# Designing a minibinder against a fructose-specific IIA component: a worked example

The most distinctive residue of this site is a histidine, the one that carries phosphate in this family of sugar-transport proteins. It belongs to the target, the fructose-specific IIA component of a PTS system from Lachnospiraceae. Around it lie greasy patches, exposed backbone, and both acidic and basic side chains. The binder is a 78-residue helical minibinder. Every structure here is a computed model, and each verdict on binding was derived from such models, not from an experiment.

Target sequence: MELMNEGLVVLDLEAGSKEEVVEKIAGVMDKQGRLEDKEGYVADVLKREEGAPTSIGFLIATPHAKSVHVKEPSLAFARLLEPVQWADEKVQIVFQIAVPDPGQGEKHLEILAKISRKIIHDDFREGLQRATDEKEVLELVL

Starting binder sequence: SPERARRELRLGLILFGQLHRAVPPVSLDNAEEAFRVVEREMYEFAKEVAAAEEFLRIAREQFEELKRRVAELLRARQ

The histidine is target His64. In the starting model, binder helix 1 laid Leu11, Ile14, Leu15 and Leu19 along a greasy strip of the target that included Ile56, Leu109, Leu112, Ala113 and Ile119. Binder Arg7 paired with target Asp122. On helix 2, binder Arg40 paired with target Glu110 and binder Glu41 with target Arg117. Each candidate below was compared with the template, meaning the best design up to that point.

## 1. R21N

The first candidate carried one swap on helix 1, R21N. It was much more likely to bind, by the model, and became the template. Arg21 had only grazed target Arg48 and Ala52, whereas Asn21 rested against Ala52. A plausible reason is that the swap removed a positive charge from the neighborhood of Arg48, which is also positive. Nearby, binder Ala22 gained contact with His64.

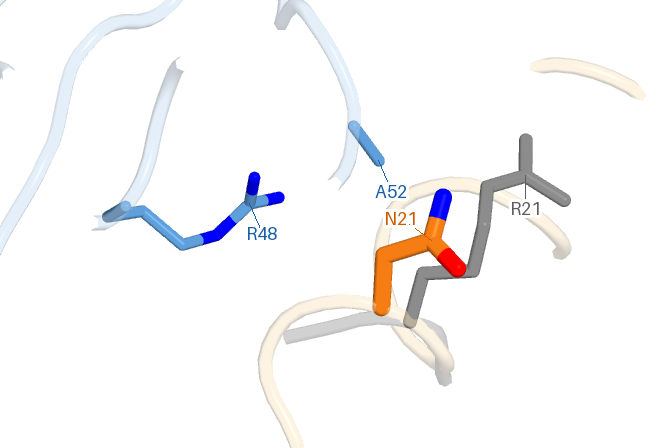
Close-up of R21N beside target Arg48 and Ala52, with the old side chain in gray, the new one in orange and the target's residues in blue. These views use one predicted model apiece and draw its polar contacts as dashes; the text counts only contacts that most of the models share.

## 2. R10A, N21D, A51N

This candidate combined R10A and N21D on helix 1 with A51N in a loop. By the model it was less likely to bind, so the template stayed. Positions 10 and 51 had no steady contact with the target before or after, and Asp21 still sat against Ala52. The visible loss was elsewhere: binder Gln18 no longer hydrogen-bonded to the backbone of target Pro53. That may have contributed, but the three swaps cannot be separated.

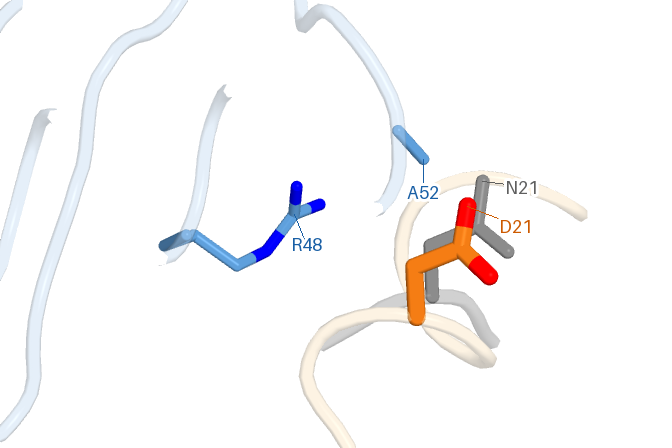
Close-up of N21D, with target Arg48 and Ala52.

## 3. G12N, I14N, L19Q

Three helix 1 swaps came next: G12N, I14N and L19Q. The result was a candidate much less likely to bind, by the model, and it was dropped. In the template, Ile14 lay against target Ile56, Leu19 covered Leu109, Leu112 and Ala113, and Gly12 just brushed Ile120. The model could not place the new binder reliably, so no new contacts can be read. Putting polar side chains against greasy target residues probably hurt, though no single swap can be blamed.

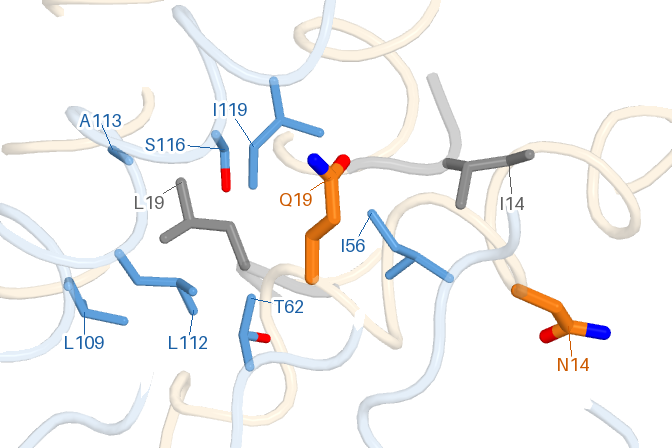
Close-up of L19Q and I14N laid onto the earlier pose, near target Ile56, Leu109, Leu112 and Ala113.

## 4. R36E

Here a single helix 2 swap, R36E, reversed a charge. The model rated the candidate much less likely to bind, and the template was kept. Arg36 had no steady contact with the target, and the variant's own placement was unreliable. The contacts therefore do not explain the drop; they show only that a residue away from the interface can still matter to the prediction.

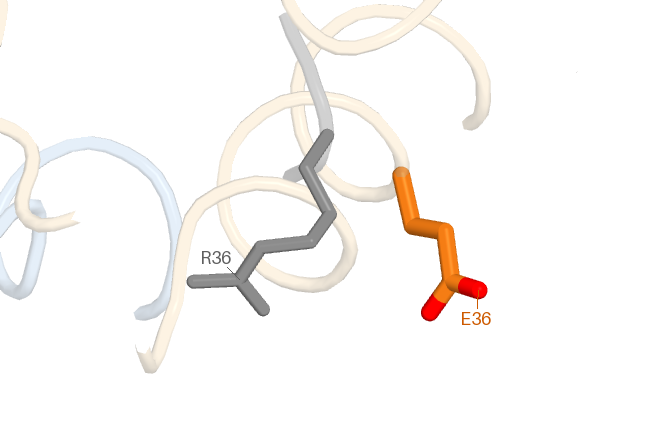
Close-up of R36E laid onto the earlier pose, where no target residue is close enough to be drawn.

## 5. L15M, E33R, E44M

This candidate joined L15M on helix 1 to E33R and E44M on helix 2. Much less likely to bind, by the model, it was not carried forward. Leu15 had touched target Ile56, Ser116, Ile119 and Ile120, and Glu44 had lain against Arg117. Glu33 sat near target Glu106, a like charge, so E33R might have looked helpful on paper. With no dependable pose and three swaps at once, the cause stays open.

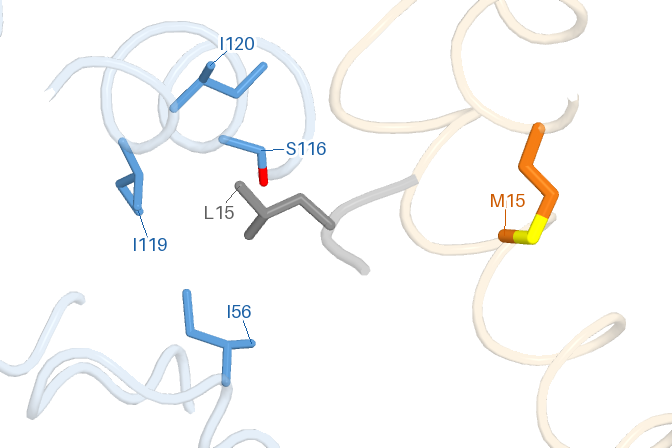
Close-up of L15M laid onto the earlier pose, with target Ile56, Ser116, Ile119 and Ile120.

## 6. R7N, G12I, I14W

The swaps were R7N, G12I and I14W, all on helix 1. Again the candidate was much less likely to bind, by the model, and the template stood. Arg7 had rested on target Phe58 and formed a salt bridge with Asp122, despite Arg125 close by. Asn7 has no charge to offer Asp122, which may be part of the story. The other two swaps added bulk near Ile56 and Ile120, and the pose was too uncertain to divide the blame.

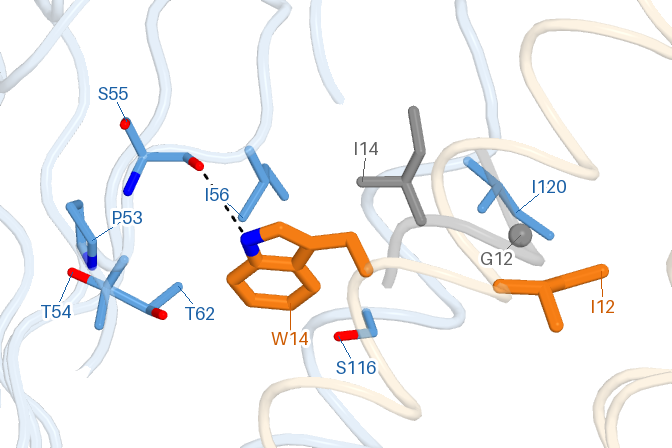
Close-up of I14W and G12I, with target Ile56, Ser116 and Ile120 among the residues drawn.

## 7. N21E, F35L, L74K

One swap was made on each helix: N21E, F35L and L74K. By the model, this candidate was much less likely to bind, and it was set aside. Only Asn21 had touched the target, at Ala52; Phe35 and Leu74 had no steady contact. The variant had no trustworthy placement, so the contacts give no explanation, and the result cannot be pinned on any one swap.

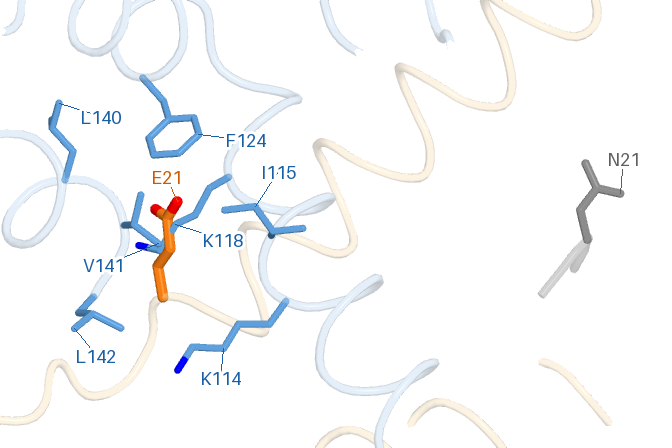
Close-up of N21E laid onto the earlier pose, with target Lys114, Lys118 and Phe124 among the residues drawn.

## 8. R40K, E41M, E48D

Three charged helix 2 residues changed together: R40K, E41M and E48D. The candidate came out much less likely to bind, by the model, leaving the template in place. Arg40 had paired with target Glu110 and Glu41 with target Arg117, while Glu48 had touched Arg117 and Ile120 and hydrogen-bonded to His121. Met41 cannot form a salt bridge with Arg117, a likely cost, but the shared result does not isolate it.

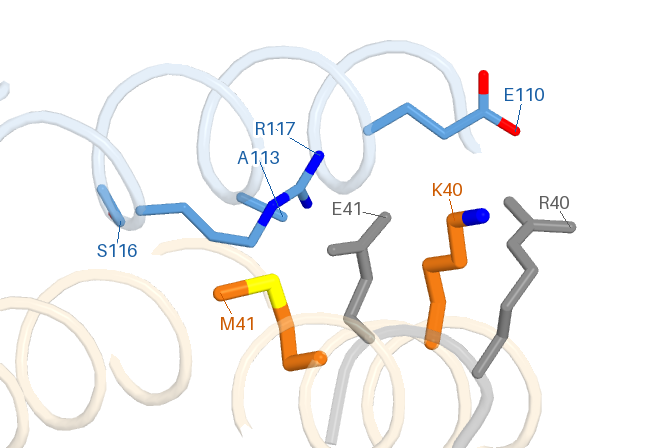
Close-up of R40K and E41M laid onto the earlier pose, with target Glu110, Ala113, Ser116 and Arg117.

## 9. R7G, L19M, P24Y

This helix 1 candidate carried R7G, L19M and P24Y. It was less likely to bind, by the model, so the template did not change. This time the pose was readable. Gly7 had no steady contact, losing both Phe58 and the salt bridge with Asp122. Met19 kept Ala113 but not Leu109 or Leu112, and Tyr24 lost the faint touch Pro24 had made on Glu106 and His108. Those combined losses fit the result.

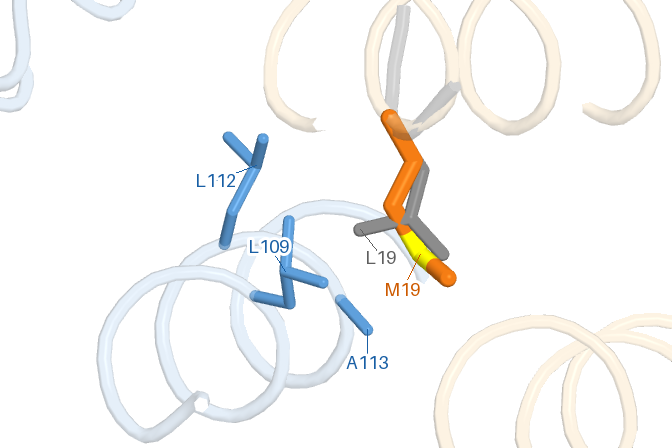
Close-up of L19M, with target Leu109, Leu112 and Ala113.

## 10. P25Y, V26D, F35L

Two swaps near the end of helix 1, P25Y and V26D, were joined by F35L on helix 2. The model made this candidate more likely to bind, and it became the template. None of the three positions had steady target contact before or after. Binder Val38 gained Leu109 and Phe45 gained Ile120, while Leu15 lost Ile120, Leu19 lost Leu109 and Ala22 lost His64. Such a mixed exchange does not explain the gain.

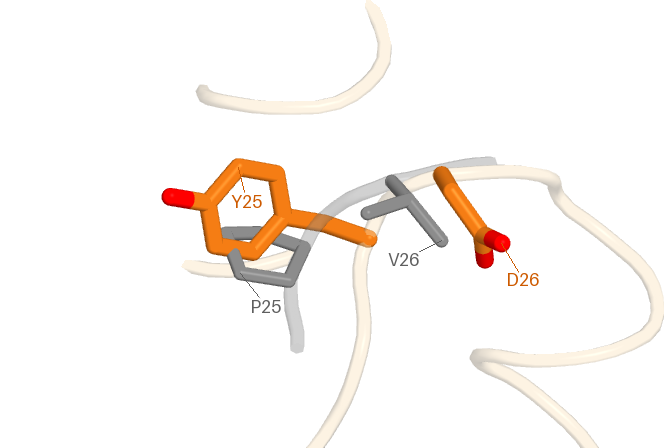
Close-up of V26D and P25Y, where no target residue is close enough to be drawn.

## 11. P2E, P24I, A51Q

The next swaps were P2E and P24I on helix 1 and A51Q in a loop. This candidate, too, was more likely to bind, by the model, and it replaced the template. The swapped residues themselves made no steady contact. Binder Tyr25, however, now lay against target Arg48, and its side chain hydrogen-bonded to the backbone of Gly51; Val23 also reached Leu109. Contacts from Val37, Val38 and Phe45 were lost in exchange. Tyrosine's aromatic ring and polar hydroxyl suit such a mixed role, which may have helped, but how the swaps brought it about is unclear.

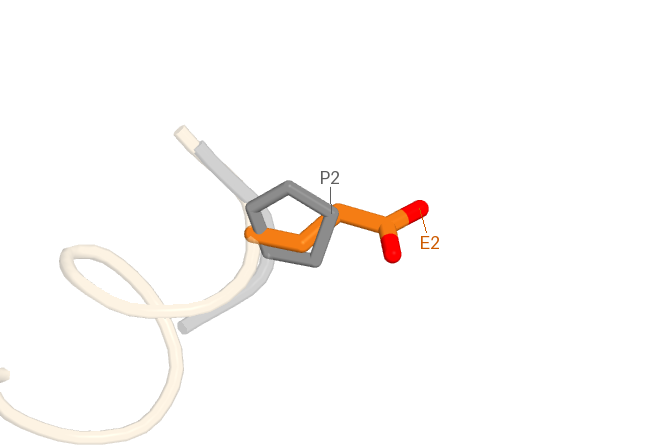
Close-up of P2E, where no target residue is close enough to be drawn.

## 12. E8Q, R40Y, E48Q

E8Q on helix 1 was combined with R40Y and E48Q on helix 2. The candidate was about as likely to bind as the template, by the model, and was not adopted. Gln8 still touched target Ile120, and Gln48 kept Arg117, Ile120 and the hydrogen bond to His121. Tyr40 lost only a faint touch on Glu110. Glutamine is close to glutamate in size and still polar, which probably explains why so little moved.

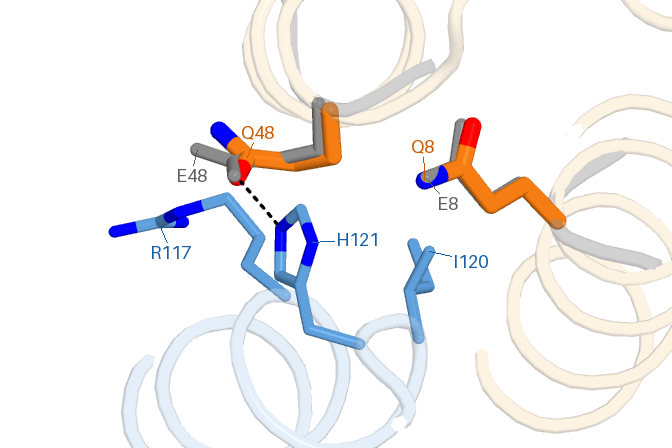
Close-up of E48Q and E8Q, with target Arg117, Ile120 and His121.

## 13. E41W

A single helix 2 swap, E41W, was tested alone. It left the candidate less likely to bind, by the model, and the template was retained. Glu41 had touched Ala113 and formed a salt bridge with target Arg117. Trp41 covered Ala113, Ser116 and Arg117, and its side chain hydrogen-bonded to the backbone of Ala113. Losing the charge pair probably outweighed that extra contact.

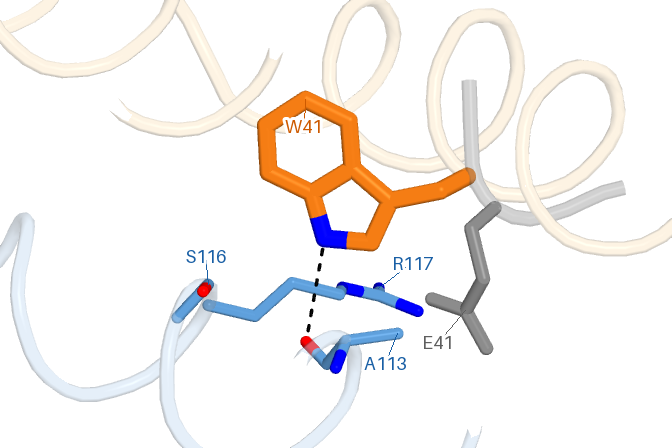
Close-up of E41W, with target Ala113, Ser116 and Arg117.

## 14. R7L, L19P, E48D

This candidate put R7L and L19P on helix 1 and E48D on helix 2. It was much less likely to bind, by the model, and went no further. At stake were Arg7's salt bridge with Asp122, Leu19's contacts with Leu112 and Ala113, and Glu48's hydrogen bond to His121. Proline commonly disrupts a helix, so L19P is a reasonable suspect, but the uncertain pose and the other swaps prevent a firm verdict.

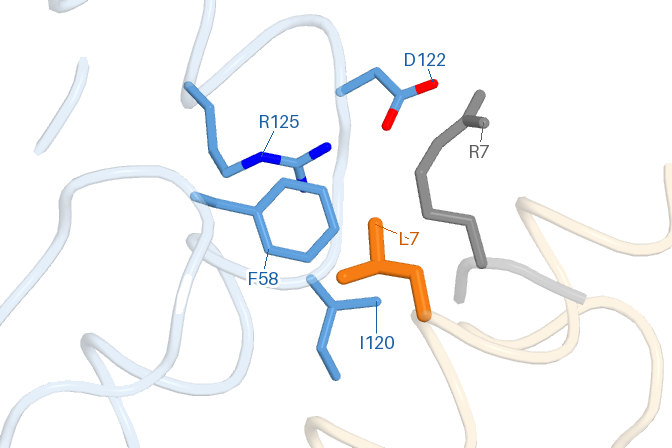
Close-up of R7L laid onto the earlier pose, with target Phe58, Ile120, Asp122 and Arg125.

## 15. R7L, L15D, S27N

All three swaps, R7L, L15D and S27N, fell on helix 1. By the model the candidate was much less likely to bind, and the template remained. Leu15 had lain against Ile56, Ser116 and Ile119, and Ser27 had hydrogen-bonded to target Glu106 and His108. A charged aspartate is a poor match for the greasy residues beside position 15, a probable though unisolated cause. No reliable pose was available.

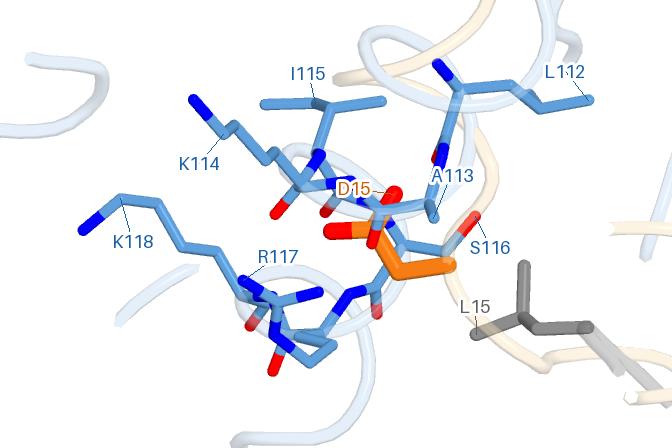
Close-up of L15D laid onto the earlier pose, with target Leu112, Ala113, Ser116 and Arg117 among the residues drawn.

## 16. L15M, L19K, R40A

L15M and L19K on helix 1 were paired with R40A on helix 2. This candidate was much less likely to bind, by the model, and was rejected. Leu19 had covered Leu112 and Ala113, where lysine would bring a charge to a greasy surface; that probably hurt. Arg40 had only grazed Glu110. The binder's placement was again unreliable, and the swaps cannot be told apart.

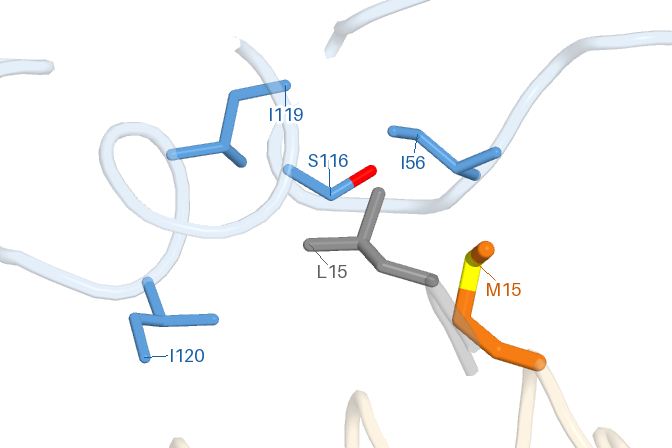
Close-up of L15M, with target Ile56, Ser116, Ile119 and Ile120.

## 17. D26P

One helix 1 swap, D26P, was made alone. The candidate was about as likely to bind as the template, by the model, so the template stayed. Asp26 had formed a salt bridge with target Arg48, touched His108 and hydrogen-bonded to Lys66 through its own backbone. Pro26 kept only contact with Arg48, and the hydrogen bonds of Tyr25 and Ser27 disappeared as well. The contacts do not show why these losses cost so little.

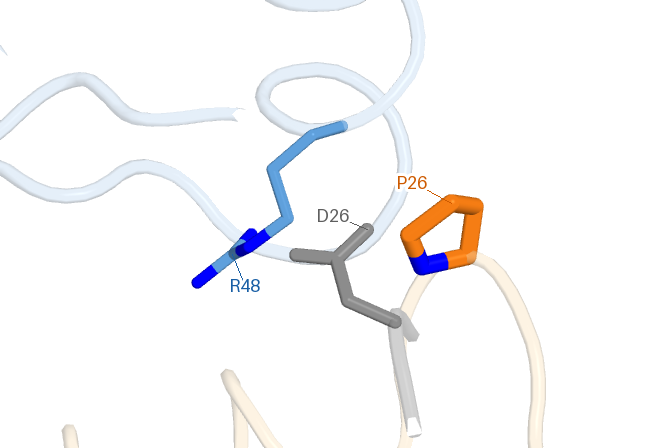
Close-up of D26P, with the old binder laid onto the new pose beside target Arg48.

## The best design

The overall best was candidate 11, which combined R21N, P25Y, V26D, F35L, P2E, P24I and A51Q. By the model it was much more likely to bind than the starting design, and its predicted interface was confident.

Final binder sequence: SEERARRELRLGLILFGQLHNAVIYDSLDNAEEALRVVEREMYEFAKEVAQAEEFLRIAREQFEELKRRVAELLRARQ

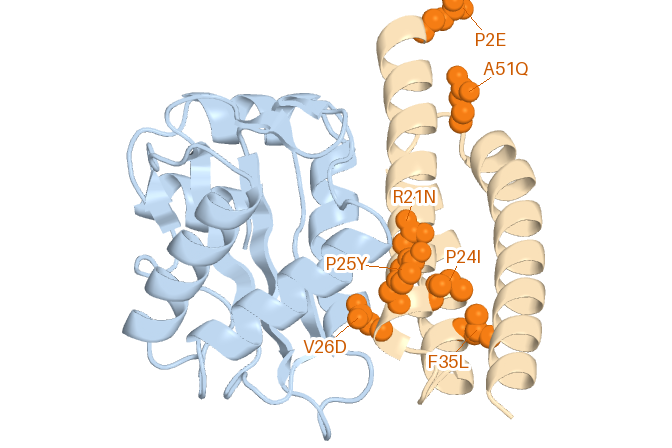
The whole final complex, with the target in pale blue, the binder in pale orange and the side chains that differ from the start as orange spheres.

## What this target wants from a binder

The predictions favor a greasy face on helix 1. Binder Leu11, Ile14, Leu15 and Leu19 meet target Phe58, Ile56, Ile119, Leu112 and Ala113. Every candidate that changed 14, 15 or 19 did worse, including those with methionine at 15 or 19, although always alongside other swaps. Polar or charged residues there, and proline at 19, are best avoided.

Charge should be matched around that face. Arginine at 7 suits Asp122, and all candidates that removed it fared worse, again in combinations. Glutamate at 41 suits Arg117; here the evidence is cleaner, because tryptophan alone lowered the prediction. Position 48 seems to want a side chain that reaches His121: glutamine held steady, while aspartate appeared only in failing combinations.

Near Arg48, asparagine was clearly favored over arginine at 21. Tyrosine at 25 and aspartate at 26 add contacts with Arg48, but proline at 26 did about as well, so that salt bridge looks optional. Finally, Arg36 is best left alone even though it touches nothing on the target: reversing its charge was predicted to be very costly, for reasons the contacts do not reveal.